# Mutating a minibinder against a Stenotrophomonas acetyltransferase

Our target is an acetyltransferase from Stenotrophomonas.

Target sequence: MQNMTSDHWSIDSPRLSLRPFTSGDADEAFAGITPGLTRYMAFEPPPSHEAFAAVWQAWLPAIADGTDITFVIRRREDGVFLGLAGLHRTGDAEPELGIWIAEAMHGHGYGREAVAAVWSSASQRLSCAAFRYPVAEQNRSSRSLAESLGGQPVAREQGVKYTTIIYRVPAAMHGVATDVAESR

Starting binder: KRFRPSLLFGAPIDEVSLEELRRIADEAGEDADLAAFDSRSEDGRPITLYLLQVREGNRVRIYVAVVPR

Co-folded model of the target and the binder:
């Protein structure tokens, strides 16, 4: 039985609150998954609230188990919904980071701030040496972030809509040098 | 196969009939994971939500069936 709580995974950054997804977030998340947003993502807008519910209901037990955490990103100043972040396969050697920001909220660096916050928190909580971070090739901002964290491209995946660059981003240092090796 | 919701973040989602969902699951075999959830439609009627994840290499497709109870 997973016994992690939402407080355990909660993350704050200077402008953002990241909290595990709950059913109460579903309407705002659904509205944020627009055709413009998904043009450069692997999925299309869910065709109905019920189709989306099949997906987010599956997120809830995974959050409770601590195996995959979908975070709701809100602006701390006013609570406005900004998007979702993801920390996936927390038990793997290289857990995966994910992010999307609602189209209306692009251009303010929220995605970069959110990804960095998840990366820093997960580095402290997990014992992994690195993370996988899939980024659309045209997303210069997210690629720059990955590289600034020491990330390097390790794979390319040609999709129907775009090419994805898979970055391997080393875990954050915890104030002193660590012995974390590539072989785990 | 344990359900792996991490692959839902960013995966394509198609809504299909339960009959078609079963056909897809049969064709995918061990590459498919099925979950079901009791829920309610927006107008409050009881439904069962079926979620099928199909692995295609390192990518995932999601199929959903919404079935009245």
């Amino acid at each position: 039985m997973q016994n992690m709580t939402s407080d355990h995974w909660s993350i704050d950054s200077p402008r953002l609150s990241l909290r595990p997804f709950t059913s109460g977030d579903a309407d705002e998340a659904f509205a944020g998954i627009t055709p413009g947003l998904t043009r450069y993502m692997a999925f299309e807008p869910p065709p109905s609230h019920e189709a989306f519910a099949a997906v987010w209901q599956a997120w809830l037990p995974a959050i409770a188990d601590g195996t995959d955490i979908t975070f709701v990103i809100r602006r701390r100043e006013d609570g406005v919904f900004l998007g979702l972040a993801g920390l996936h396969r927390t038990g793997d050697a290289e857990p995966e980071l994910g992010i999307w920001i609602a189209e209306a909220m692009h251009g303010h660096g929220y995605g970069r701030e959110a990804v960095a916050a998840v990366w820093s928190s997960a580095s402290q909580r997990l014992s992994c040496a690195a993370f996988r971070y899939p980024v659309a090739e045209q997303n210069r901002s997210s690629r720059s972030l990955a590289e600034s964290l020491g990330g390097q491209p390790v794979a390319r995946e040609q999709g129907v809509k775009y090419t994805t660059i898979i970055y391997r981003v080393p875990a954050a240092m915890h104030g002193v040098a660590t012995d974390v090796a590539e072989s785990r | 196969k344990r359900f792996r919701p991490s692959l839902l973040f960013g995966a394509p989602i198609d809504e299909v009939s339960l009959e078609e969902l079963r056909r897809i699951a049969d064709e995918a075999g061990e590459d498919a994971d099925l979950a079901a959830f009791d829920s309610r439609s927006e107008d409050g009627r009881p439904i069962t939500l079926y979620l099928l994840q199909v692995r295609e290499g390192n990518r995932v497709r999601i199929y959903v069936a919404v079935v009245p109870r």

Every structure and every effect on binding here is a computer prediction, and none is measured.

## 1. G10A

We begin in a binder loop, where G10 makes a backbone hydrogen bond with the backbone of target F43. We change it to alanine.

The result is a far better predicted binder. The hydrogen bond is gone and A10 only grazes target A42, but binder P12 now rests on target E44, and binder I13 reaches target P47 and A51. Alanine is less flexible than glycine, so it may settle the loop where its neighbours pack well. This becomes the template, the best design so far, on which we build the next.

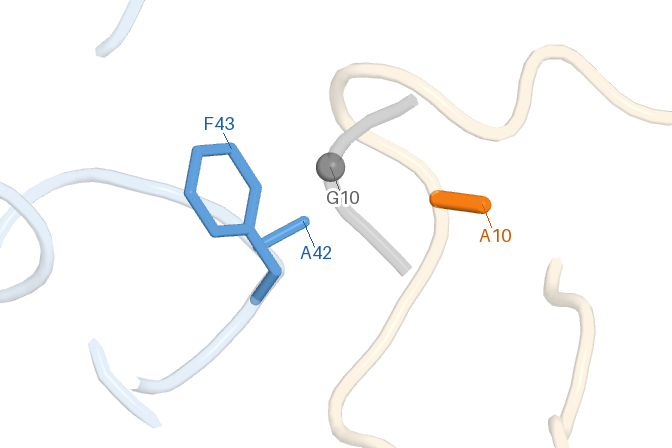
G10A beside target A42 and F43, with the old side chain gray, the new one orange and target residues blue. These views use one predicted model apiece and draw its polar contacts as dashes; the description keeps to bonds found in a majority of the models.

## 2. P5D

In the same loop, P5 lightly brushes target D68. Suppose we make it aspartate.

We get a far poorer predicted binder. D5 just skims target D68 and R89. Binder L8 and F9 gain packing on target W59 and H88, respectively, but binder I13 leaves target A51 and binder L51 leaves target V55. Losing proline's rigidity may shift the loop, and an acid near D68 may be repelled. We keep the template.

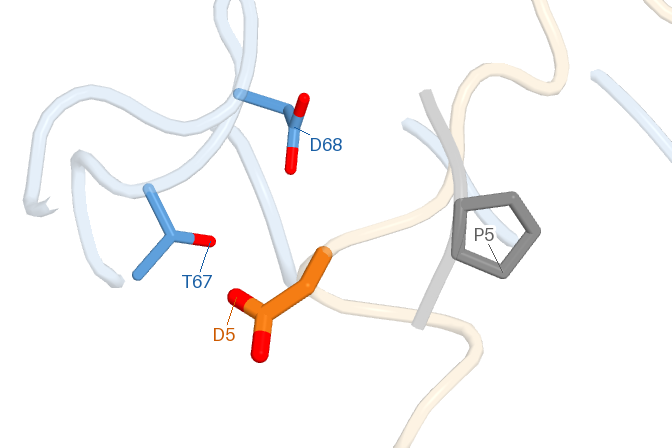
P5D near target T67 and D68, with the old binder laid onto the new pose.

## 3. R22E

Now we reverse a charge with R22E, in the binder's first helix, where the arginine has no lasting contact with the target.

Predicted binding is essentially unchanged. The glutamate makes no lasting contact either, which probably explains it. The template stays.

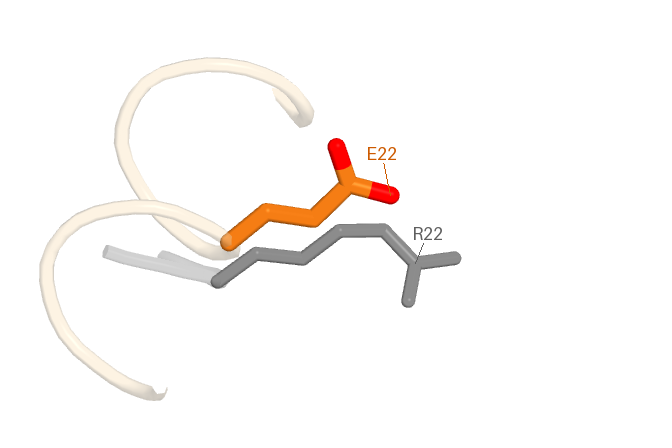
R22E, with no target residue close enough to draw.

## 4. S6A, F9M and E42R

Here three loop residues change together. S6 hydrogen-bonds to and packs against target H88, while F9 lies against target F43 and G98. Binder E42 packs on and hydrogen-bonds to target H49, and its backbone bonds to target E50, despite their like charges.

This design is a much poorer predicted binder, with no reliable placement on the target. It gives up a hydroxyl, an aromatic ring and an acid at once, so we cannot single out a cause. We drop all three mutations.

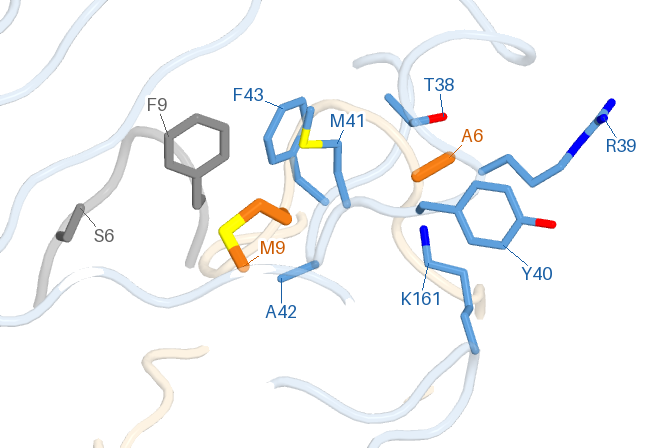
F9M and S6A near target Y40, M41, A42 and F43, with the variant laid onto the earlier design's pose.

## 5. L7Y

Binder L7, a loop residue, sits against target W59. What happens with tyrosine?

It makes a far poorer predicted binder. Y7 still touches W59, and adds packing and a backbone hydrogen bond with target H88. However, binder I13 loses target A51, and binder R59 loses its hydrogen bond to the backbone of target Q158. In this template, fitting the ring may cost contacts elsewhere. Leucine stays.

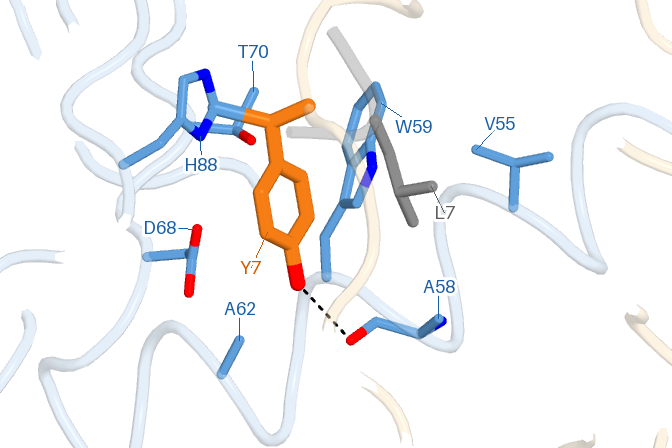
L7Y among target V55, W59, D68 and H88.

## 6. D14T, V16I and R61F

Next come D14T and V16I in a loop, with R61F in the third strand. None of the original residues touches the target consistently.

Together they give a better predicted binder. The replacements make no consistent contact either, so contacts do not explain the gain. The binder's own shape might be steadier, but we cannot credit any one mutation. All three enter the template.

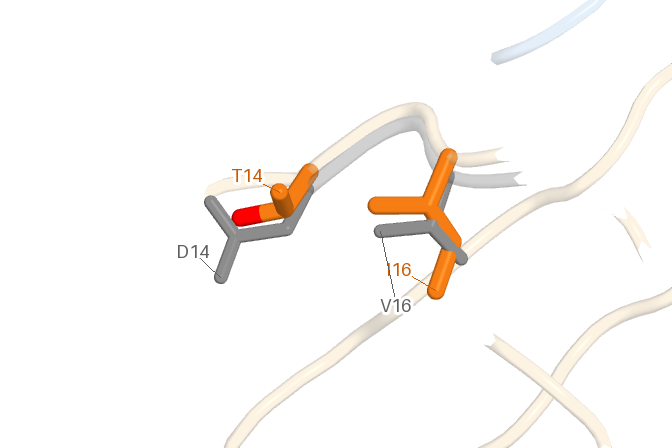
D14T and V16I, with no target residue near enough to show.

## 7. S6A

We now take S6A alone, removing the loop hydroxyl that hydrogen-bonds to target H88.

The design is neither a better nor a poorer predicted binder. A6 has no stable contact, while binder L7 picks up target R89. The serine's bond seems dispensable here, or perhaps the new packing offsets it. We retain the template.

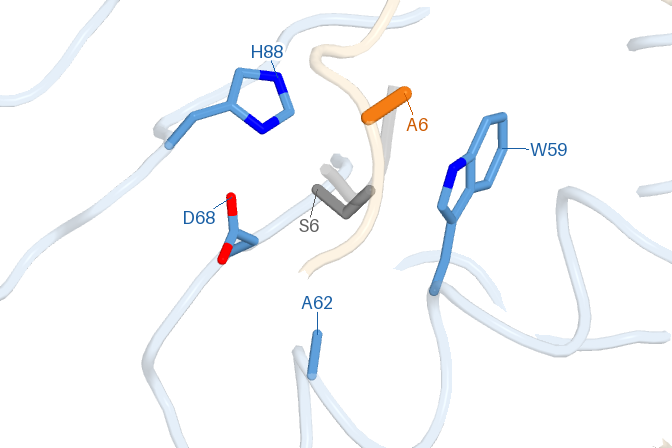
S6A near target W59, A62, D68 and H88.

## 8. R59I

On the third strand, binder R59 just reaches target V160. We substitute isoleucine.

That yields a poorer predicted binder, although I59 now packs against V160. The contacts leave this unexplained, though a long, charged side chain may suit the spot better than a branched, nonpolar one. Arginine remains.

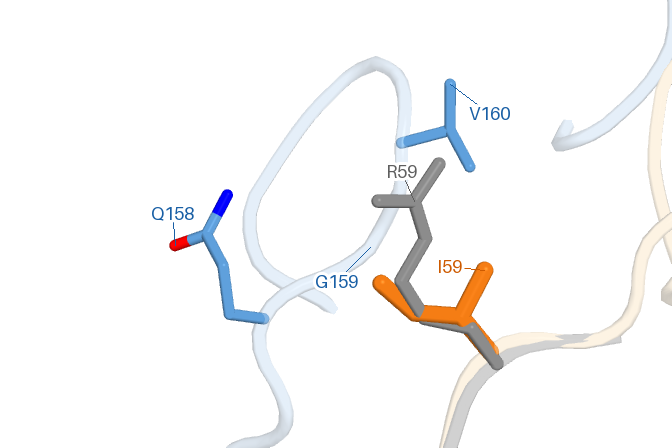
R59I beside target Q158, G159 and V160.

## 9. E15D

Loop residue E15 hydrogen-bonds to target S48. Aspartate keeps the charge and is one carbon shorter.

The shorter version is a poorer predicted binder. D15 only brushes target P47 and S48, and the hydrogen bond disappears, though binder F9 gains target G98. Glutamate's reach probably matters, and we keep it.

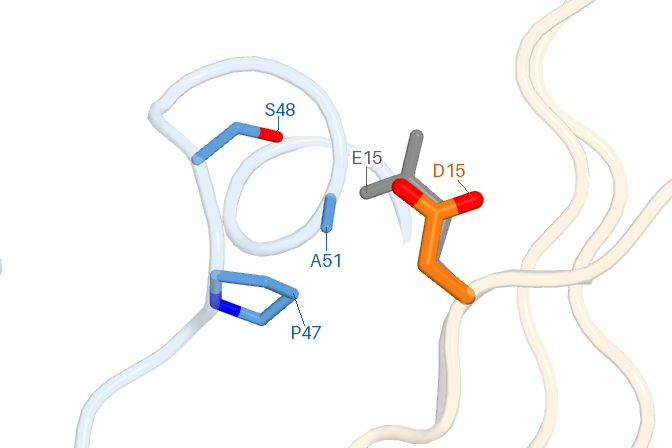
E15D next to target P47, S48 and A51.

## 10. L49K

Binder L49, on the second strand, lies against E50, A53 and A54 of a target helix. We try lysine.

Now we have a far poorer predicted binder, whose position on the target is uncertain. Lysine could in principle pair with E50, but the small, nonpolar alanines probably favor leucine's close fit. The template is unchanged.

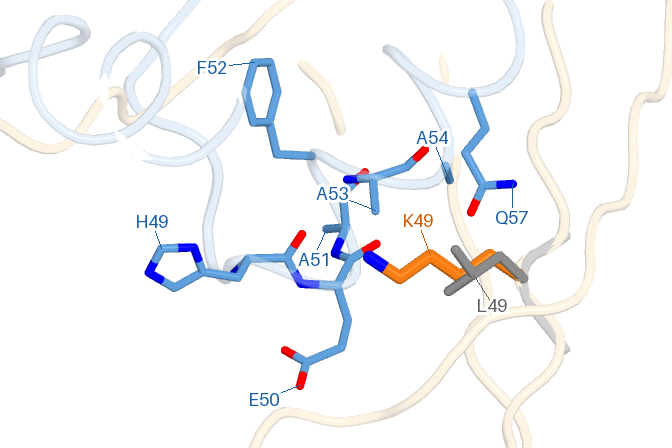
L49K against target E50, A53 and A54, with the variant laid onto the earlier design's pose.

## 11. L8Y, E15D and S39E

In the loop, L8 grazes target F43 and W100, and E15 bonds to target S48. On the first strand, S39 hydrogen-bonds to target Q57. We mutate all three.

The combination is a much poorer predicted binder, and no convincing complex emerges. E15D is already unfavorable alone. The larger residues at 8 and 39 may add crowding, but their effects are not separated. None is carried forward.

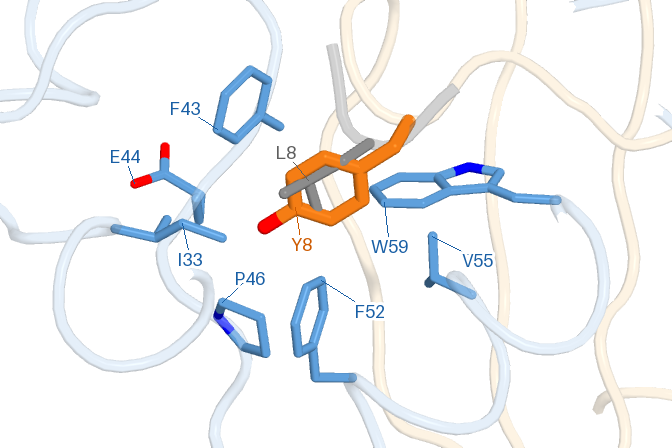
L8Y near target F43, P46, F52 and W59.

## 12. I13W

Loop residue I13 nestles among target P46, P47, A51 and V55. We enlarge it to tryptophan.

A far poorer predicted binder results, with no dependable binding arrangement. The big, flat ring is probably too bulky for this nonpolar niche. We stay with isoleucine.

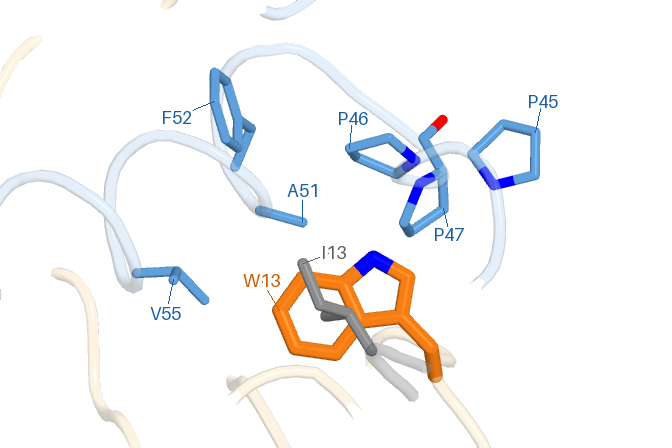
I13W among target P46, P47, A51 and V55, with the variant laid onto the earlier design's pose.

## 13. L7Y

We return to L7Y, now in the template carrying T14, I16 and F61, where L7 rests on target H88.

This time, it is about as good a predicted binder as the template. Y7 lies among target I33, F52, V55 and W59, a different setting from that in design 5. The loop's arrangement apparently decides whether the ring is tolerated. With no gain, we keep leucine.

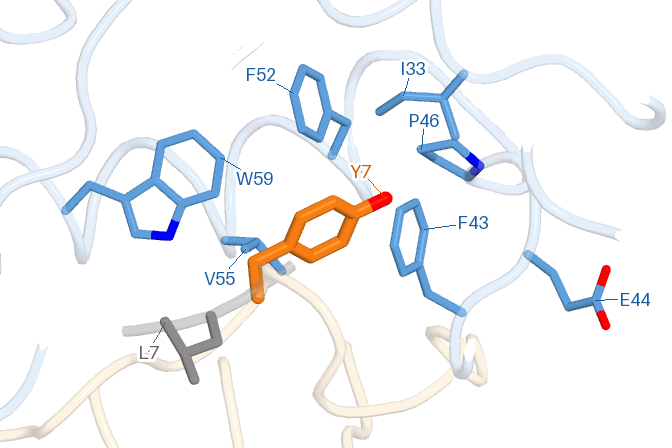
L7Y among target I33, F52, V55 and W59.

## 14. L49F

Back at binder L49, which covers target E50, A53 and A54, we try phenylalanine.

It is a far poorer predicted binder, and cannot be placed with confidence. Taken with lysine, this suggests that the site selects for leucine's size and shape, and that being nonpolar is not enough. L49 stays.

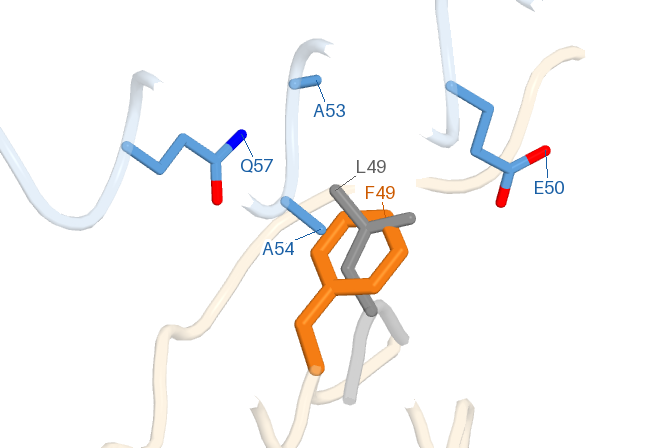
L49F beside target E50, A53, A54 and Q57.

## 15. F9Y, A10P and I13L

These three mutations share a loop. F9 contacts target F43 and H88, A10 skims target A42, and I13 fits among target P46, P47, A51 and V55.

The design comes out a far poorer predicted binder. Y9 keeps target F43 but trades H88 for W100, P10 meets F43, and L13 retains only V55. Binder E42 also loses its packing and hydrogen bond with target H49. The loop may be reseated, though no single mutation can be blamed. The template stands.

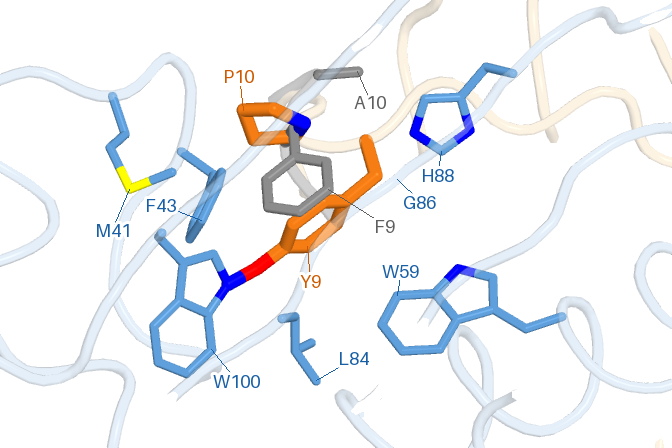
F9Y and A10P near target F43, H88 and W100.

## What this target wants

The best design overall is design 6, which carries G10A, D14T, V16I and R61F. It is a far better predicted binder than the start, with a confidently modelled interface.

Final binder: KRFRPSLLFAAPITEISLEELRRIADEAGEDADLAAFDSRSEDGRPITLYLLQVREGNRVFIYVAVVPR

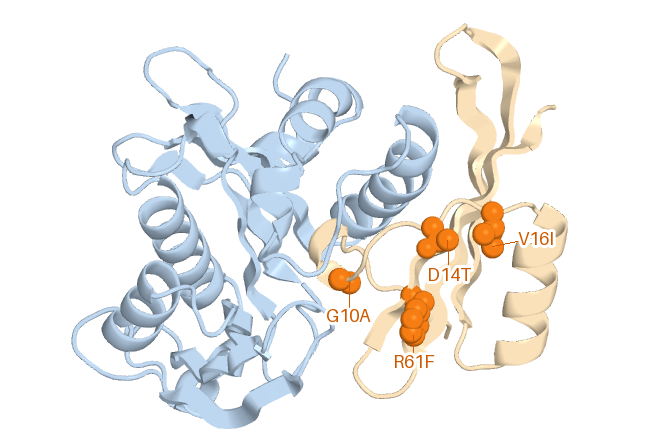
The final complex, with the target pale blue, the binder pale orange and side chains that differ from the start as orange spheres.

The predictions favor closely fitted nonpolar side chains. Binder L49 covers target E50, A53 and A54, and binder I13 fills the niche at target P46, P47, A51 and V55. Binder F37, I47, L51, V64 and V66 extend the packing along that target helix, though none is mutated here.

In the binder's loop, the predictions favor proline over aspartate at 5 and alanine over glycine at 10, with F9 resting on target F43 and H88. They also favor the trio T14, I16 and F61, and arginine over isoleucine at 59.

Among polar contacts, binder position 15 appears to need glutamate's length to reach target S48. Binder S39 and E42 hydrogen-bond to target Q57 and H49, respectively, but are never tested alone, while the bond from binder S6 seems optional.

The predictions argue against extra bulk at 13 or 49, a charge at 49, and changes that pull I13 from its niche, even when they add contacts elsewhere.